# Nanobody variants against an Actinomycetes helix-turn-helix protein

The nanobody covers a largely helical surface of a helix-turn-helix domain-containing protein from Actinomycetes. This surface mixes nonpolar and charged side chains, and includes a short stretch near the N-terminus and part of the C-terminal tail. All structures and binding effects described here are computed rather than measured.

Target: MSTRFLTIADVAEQLQLSAQAVRALIRTGDLPAIQVGARKLWRIEDQALEDYIQRQLASTRAMVAAGWGEDEEP

Starting binder: EVKLVESGGGLVQPGGSLRLSCAASGFTLIGYLVGWYRQTPGKQRDLVADIFFGVGTHYGDSVKGRFTISRDNTKNTVYLQMNSLKPEDTAVYYCAAIQVFGAKSAYWGQGTQVTVSS

Predicted complex (target, then binder):
């Protein structure tokens, strides 16, 4: 119904990344984003961020299930 | 020093309950996938449950409906409420905090024994 858009700064705060790191995710296509207005400002839909987070969590869970970190950690 | 400390394990009868705690010191759990894993001798560790700030929780199939993971950010602590315990839940339970974004790192606790004796 209502779609909320986030700025790069909003996303950086949520993910605990630098704004530069967030721009890198947009550039690689890992985080879908649009440009709006005459100034071509980046905006990220709430659902796109949620989907990205879920993909990263799924990837992280798969890595752990495959044994990542067992030899390195207690 | 960065450390995770588990507590709350012990001996309980089938059908009983325990509440495990995982307290972090030296770092904040915000930004980490924090989870409980369990392992019996000679077997692979199993995901029990995990939680990520702002997104929610995830559970292994064998514990859904019986276990609940939660967190208290003011105490930098994650909890696992274990209800309706069965003998097959007997294991060492480990807490882990895994960085999801940026450089990958994982911190593991020393483990706490849970024994469900029939």
């Amino acid at each position: 119904m209502s779609t909320r858009f986030l700025t790069i700064a909003d996303v950086a705060e949520q993910l605990q990344l630098s704004a530069q790191a967030v721009r890198a995710l947009i550039r690689t296509g890992d985080l879908p984003a649009i440009q709006v207005g005459a100034r071509k400002l980046w905006r990220i839909e709430d659902q796109a961020l949620e989907d990205y987070i879920q993909r990263q969590l799924a990837s992280t869970r798969a890595m752990v299930a495959a044994g990542w970190g067992e030899d390195e950690e207690p | 020093e960065v450390k995770l400390v588990e507590s709350g394990g012990g001996l309980v009868q089938p059908g009983g309950s325990l509440r495990l705690s995982c307290a972090a010191s030296g770092f904040t759990l915000i930004g980490y996938l924090v989870g409980w894993y369990r392992q019996t001798p000679g077997k692979q560790r199993d995901l029990v449950a995990d939680i990520f700030f702002g997104v929610g929780t995830h559970y292994g199939d064998s514990v859904k409906g019986r276990f609940t993971i939660s967190r208290d950010n003011t105490k930098n602590t994650v909890y696992l409420q274990m209800n309706s315990l069965k003998p097959e839940d007997t294991a060492v339970y480990y807490c882990a905090a895994i960085q999801v974004f940026g450089a990958k790192s994982a911190y593991w606790g020393q483990g706490t024994q849970v024994t469900v004796s029939s």

Residues are numbered sequentially along each chain, not by an antibody scheme. The starting binder is the first lead, and changes carry forward only when a design replaces the current lead.

## CDR2 and CDR3 side chains

If V55Y+H58W is made, the binder is predicted to bind about equally well. In CDR2, Y55 keeps the valine's contact with target I53, reaches target E50 and hydrogen-bonds to target Q14. Binder W58 lies against target R61, as the histidine does. The larger rings bring no evident net benefit.

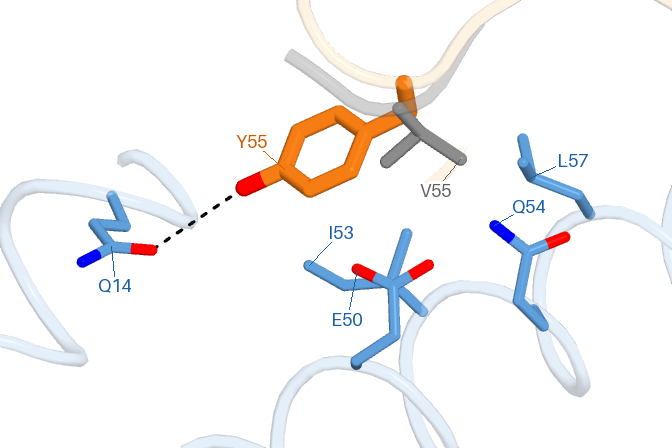
V55Y near target Q14, E50 and I53, with the old side chain gray, the new one orange and target residues blue. Only one of the repeated predictions is pictured each time, with dashes for its possible hydrogen bonds; the description keeps to bonds found in a majority of the models.

With Q99R in place, predicted binding is stronger, and this design becomes the current lead. The CDR3 glutamine has no stable partner, whereas arginine hydrogen-bonds to the backbone of target Q16. Its greater length probably brings a donor within reach of this loop.

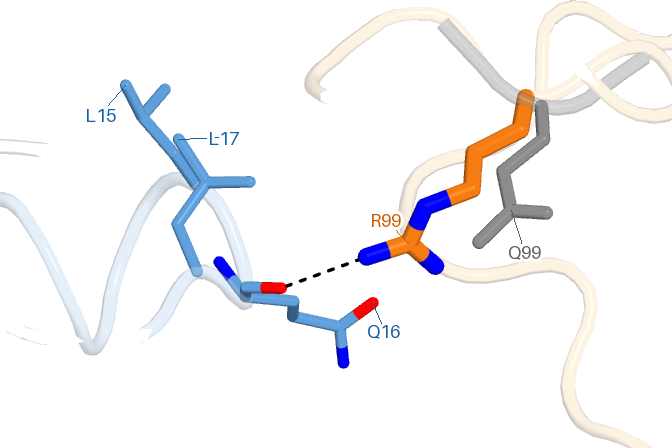
Q99R beside target L15, Q16 and L17.

## Along the target helix

L33K+K104R against the current lead gives the lead a large predicted advantage. In the lead, CDR1 L33 rests on target T60, and CDR3 K104 on target M63 and W68. The variant cannot be placed reliably. Burying a charge at binder position 33 is a plausible cause, but neither change is tested alone.

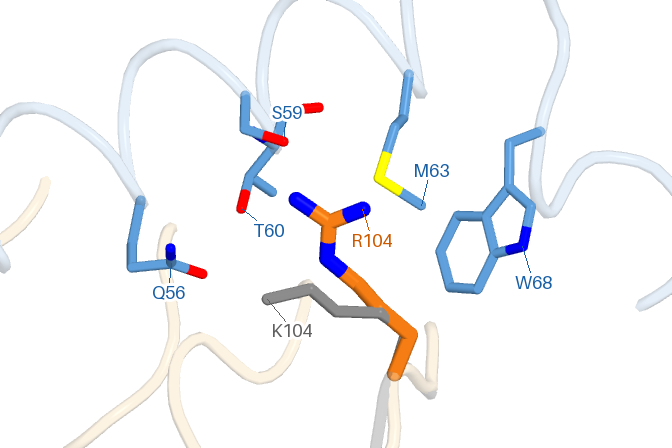
K104R, superimposed on the lead's pose, near target M63 and W68.

Making I98T+F101W is expected to weaken binding. In CDR3, the smaller, polar T98 keeps target T60 and V64 but loses W68. Binder W101 retains the phenylalanine's contacts with target L15, L17, Y52 and I53, and hydrogen-bonds to the L15 backbone, but loses target Q56. Either loss of packing could outweigh the new bond.

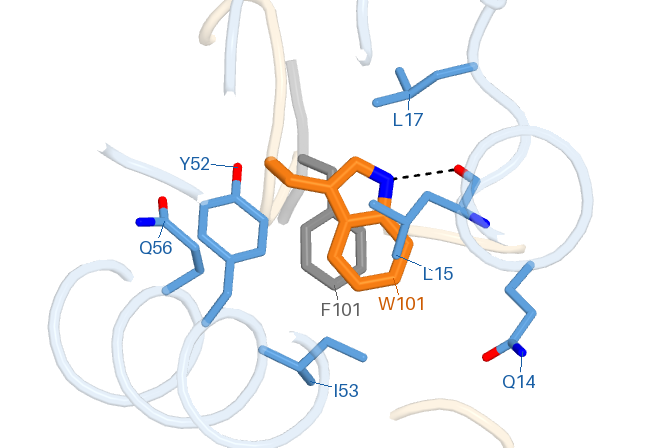
F101W among target L15, L17, Y52, I53 and Q56.

With D50G, modelled binding is far weaker than for the current lead. CDR2 D50 lies against target R61 and forms a salt bridge with it. Glycine offers neither side chain nor charge, and the variant has no dependable bound position, suggesting that this pair helps anchor the binder.

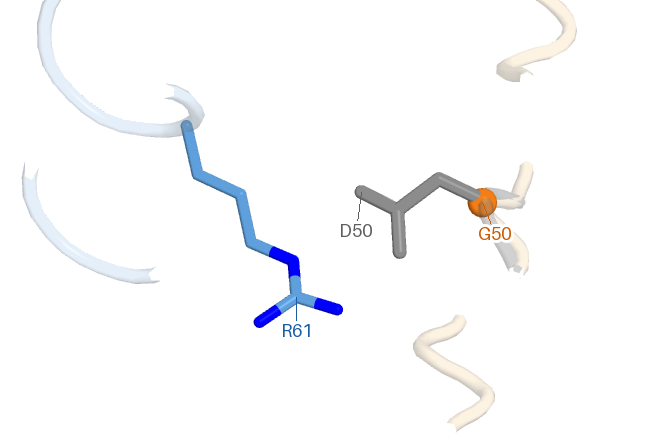
D50G, superimposed on the lead's pose, opposite target R61.

Between V55G+A106G and the current lead, the prediction is a tie. Binder position 55 gives up its contact with target L57, and CDR3 position 106 now only grazes target W68. Neither small side chain appears essential here.

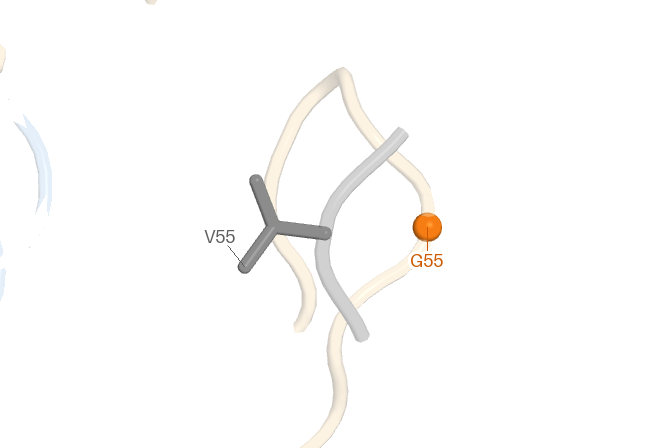
V55G, with the earlier binder superimposed on the new pose and no target residue near enough to draw.

## Around target E50 and the Q14–L17 stretch

If F53Q+G56R is made, the binder is predicted to bind better, and this design becomes the current lead. Neither original CDR2 residue engages the target consistently. Binder Q53 now hydrogen-bonds to the backbone of target Q14, while binder R56 forms a salt bridge with target E50 and lies across I53 and L57. Binder F52 also gains contact with target I53. Arginine's charged tip and long stem seem suited to an acid flanked by nonpolar residues, though this design does not separate the changes.

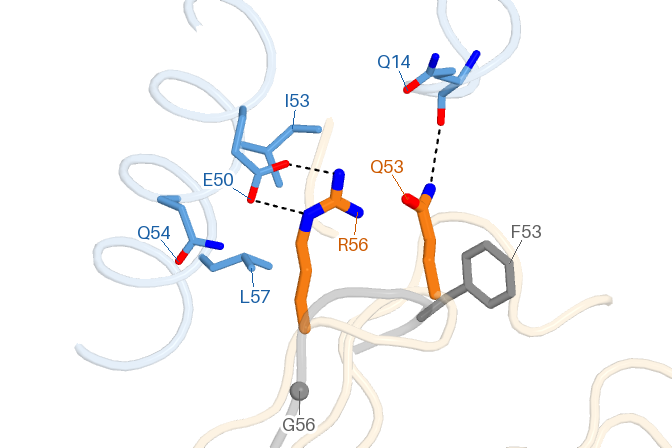
F53Q+G56R near target Q14, E50, I53 and L57.

With I30S in place, computed binding is about the same as for the current lead. The CDR1 isoleucine rests on target Q16, which serine scarcely reaches, so this contact probably contributes little.

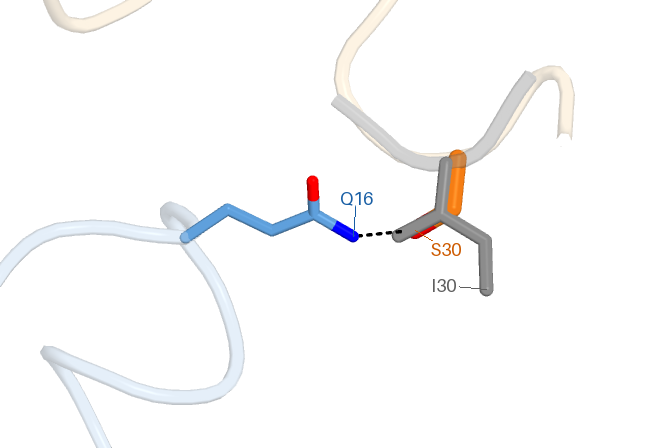
I30S beside target Q16.

Comparing F101Y+G102E with the current lead, the prediction favors the lead. Binder Y101 keeps target L15, Y52 and Q56 but loses L17 and I53. Binder E102 presses on target L17, which glycine only brushes. A hydroxyl and a carboxylate may both be costly to strip of water at this nonpolar patch.

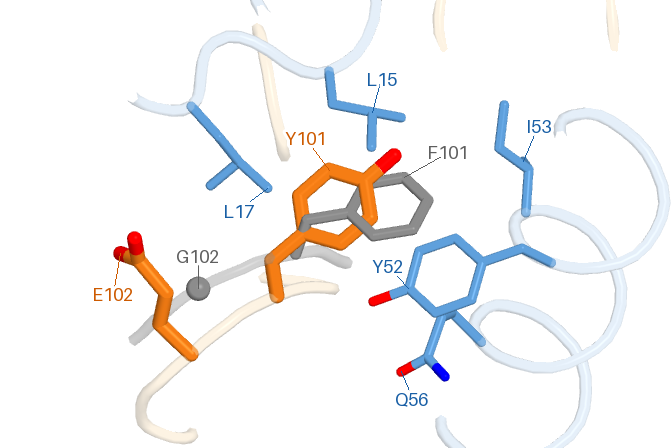
F101Y+G102E among target L15, L17, Y52 and I53.

## The helical face from target I53 toward W68

Introducing D50G into the lead that now carries Q53 and R56 is predicted to weaken binding. The salt bridge and packing with target R61 disappear, and glycine finds no other partner. The penalty is smaller than before, perhaps because the added CDR2 contacts help hold the binder in place.

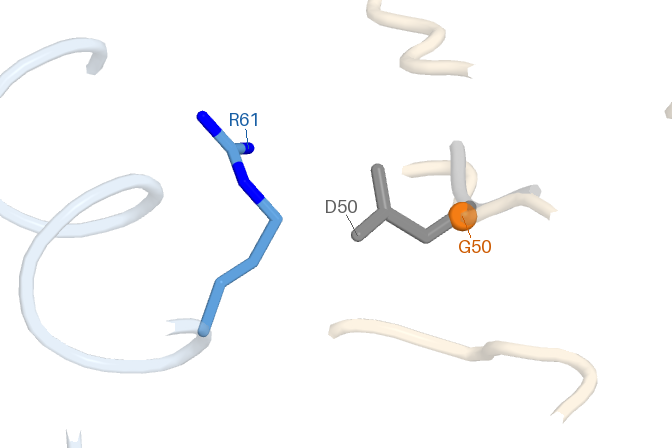
D50G opposite target R61.

With L33I+V100D, expected binding is weaker than for the current lead. Binder I33 preserves the leucine's contacts with target L57 and T60. Binder D100 trades packing on target Q56 and L57 for hydrogen bonds to Q56, through its own backbone, and to T60. Binder F101 also loses target I53. The polar bonds may not repay the cost of placing a charge against the helix.

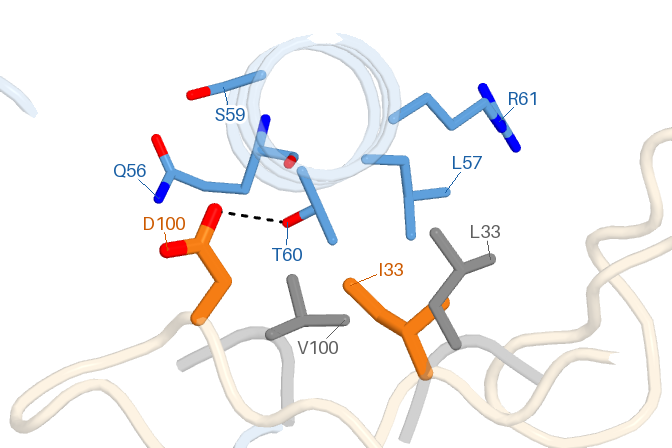
L33I+V100D along target Q56, L57 and T60.

I98L+A106I against the current lead is a computed tie. Binder L98 keeps target T60 but loses V64 and W68, while binder I106 extends the alanine's contact with target W68 to G69. Binder K104 gains a hydrogen bond to target Q56, and the gains and losses may cancel.

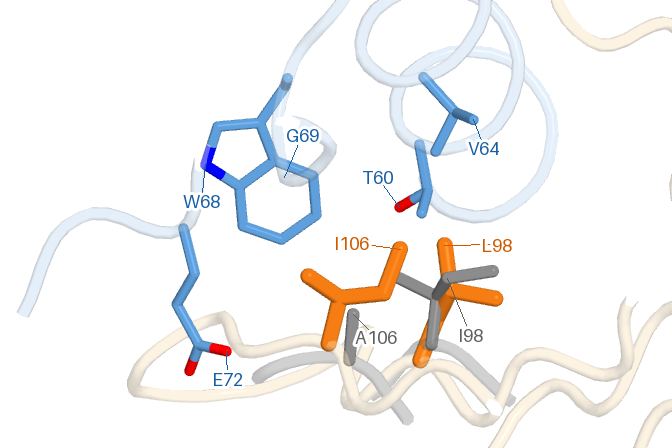
I98L+A106I near target T60, V64, W68 and G69.

If F52L+S105H is made, binding is predicted to improve, and this design becomes the current lead. CDR2 L52 keeps target L57 but gives up I53. CDR3 H105, like the serine, only skims target W68, and it also brushes E72. These local contacts do not explain the gain. A shift in overall fit may contribute: binder V2 reaches target P74, binder L47 meets target R61, and binder R99 bonds to the target L15 backbone, although binder L33, D50 and R56 each lose some packing.

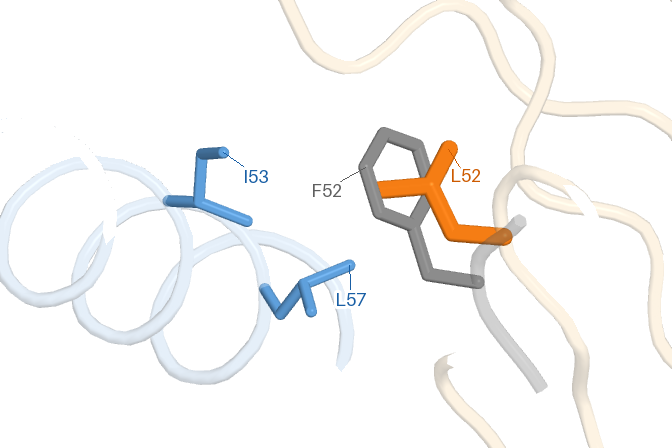
F52L beside target I53 and L57.

## The N-terminal patch and the C-terminal tail

With R56V+R99F in place, predicted binding is far weaker than for the current lead. Binder V56 loses the salt bridge to target E50 and the contact with I53. Binder F99 lies on target Q16 and L17, but its ring cannot replace the arginine's hydrogen bonds to the L15 and Q16 backbone. Contacts with target E72 and P74 also disappear. The lost arginine interactions probably matter more than new contacts formed by binder T57 and G102.

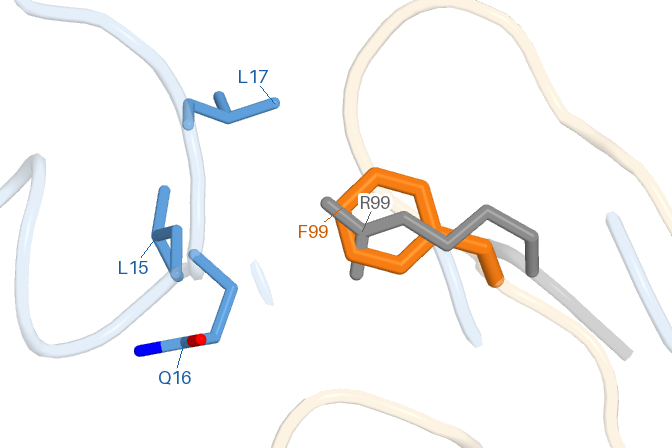
R99F beside target L15, Q16 and L17.

Between L52Y+F101I and the current lead, the modelled advantage goes to the lead. The new binder tyrosine touches target I53 as well as L57. Binder I101 loses target I53 while keeping the phenylalanine's other partners, and binder K104 loses its hydrogen bond to target Q56. A branched side chain may fill this patch less well than a flat ring, although the tyrosine could also be responsible.

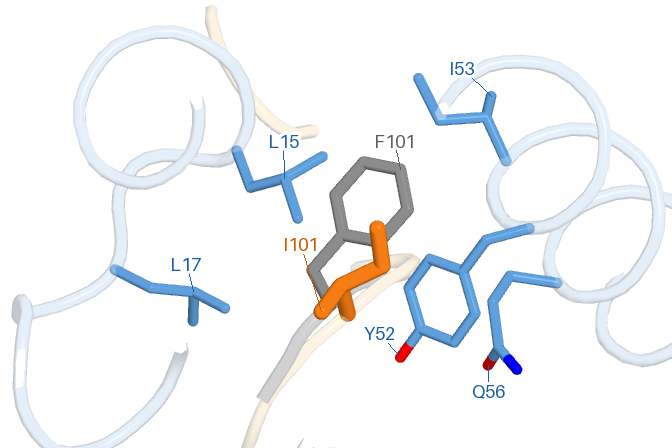
F101I among target L15, L17, Y52, I53 and Q56.

Making H58Y+A106D is expected to reduce binding. Binder Y58 stays against target R61. Binder D106 loses the alanine's packing on target W68 and its backbone hydrogen bond to target E72, and binder V2, Y107 and W108 lose tail contacts too. Since designs with glycine or isoleucine here hold level, repulsion from the acidic tail is a likelier cause than size.

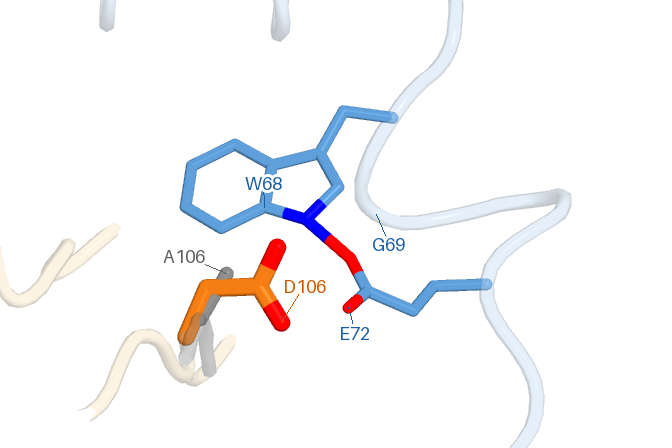
A106D near target W68, G69 and E72.

With V100H+F101W, computed binding is much weaker than for the current lead. Binder H100 keeps target T60 but exchanges Q56 for M63, and binder W101 loses target Y52. Hydrogen bonds from binder R99 to target L15 and from binder K104 to target Q56 are also lost. Enlarging adjacent residues may unseat the tip of CDR3.

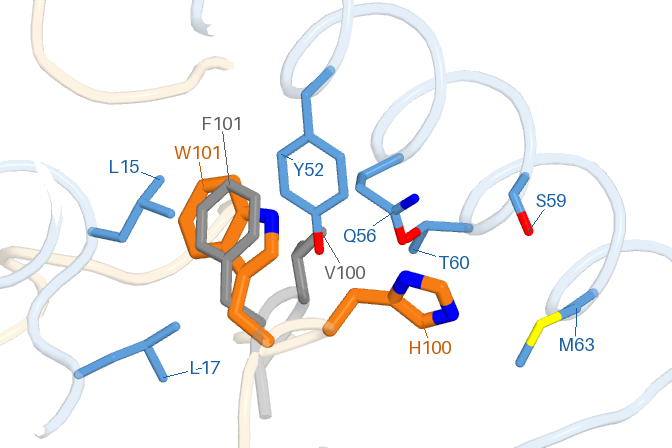
V100H+F101W near target L15, Y52, Q56, T60 and M63.

Q53F against the current lead is a predicted tie, so the binder keeps Q53. The restored phenylalanine lacks the hydrogen bond to the target Q14 backbone and only grazes Q14 and L15. That bond appears dispensable, pointing to G56R as the likelier source of the earlier paired gain.

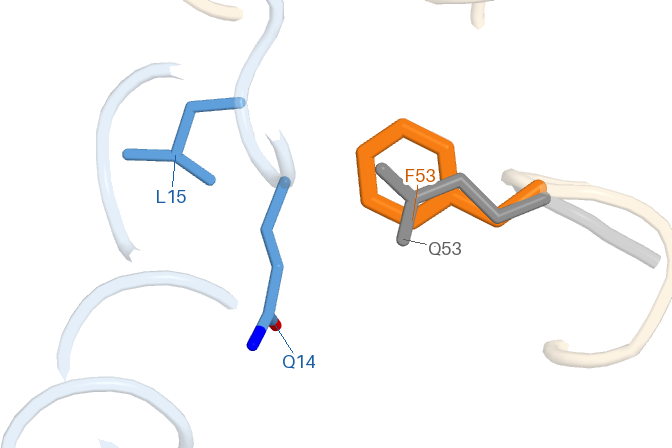
Q53F beside target Q14 and L15.

## The whole interface

The best design overall carries F52L+F53Q+G56R+Q99R+S105H. It is predicted to bind far better than the starting binder, and its interface is modelled with confidence.

Final binder: EVKLVESGGGLVQPGGSLRLSCAASGFTLIGYLVGWYRQTPGKQRDLVADILQGVRTHYGDSVKGRFTISRDNTKNTVYLQMNSLKPEDTAVYYCAAIRVFGAKHAYWGQGTQVTVSS

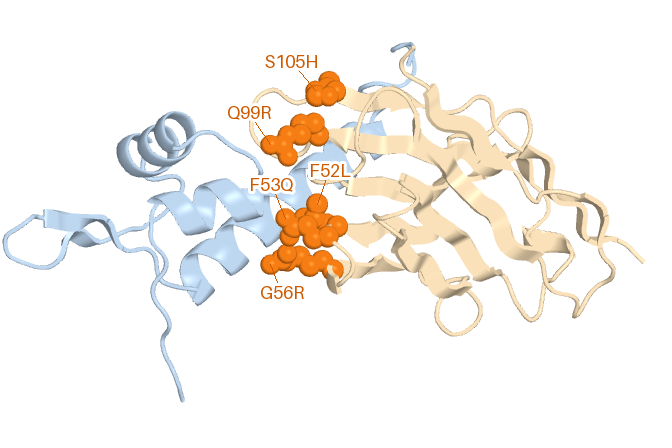
The final complex, with the target pale blue, the binder pale orange and side chains that differ from the start as orange spheres.

The predictions favor a nonpolar center bordered by well-matched polar contacts. On the binder, this means aspartate at 50 for target R61, arginine at 56 for target E50, and arginine at 99 for the backbone of target L15 and Q16. At the center, they favor phenylalanine at binder 101 against target L15, L17, Y52 and I53, with aliphatic residues at binder 33, 52, 98 and 100 along the helix and target W68. Binder positions 30, 53 and 55 appear permissive, and 106 accepts the uncharged residues tried.

The predictions disfavor removing binder D50 or the pair of added arginines. They also count against tryptophan, tyrosine or isoleucine at binder 101, threonine at 98, lysine at 33, and acids at 100, 102 or 106, although each of these cautions rests on paired changes.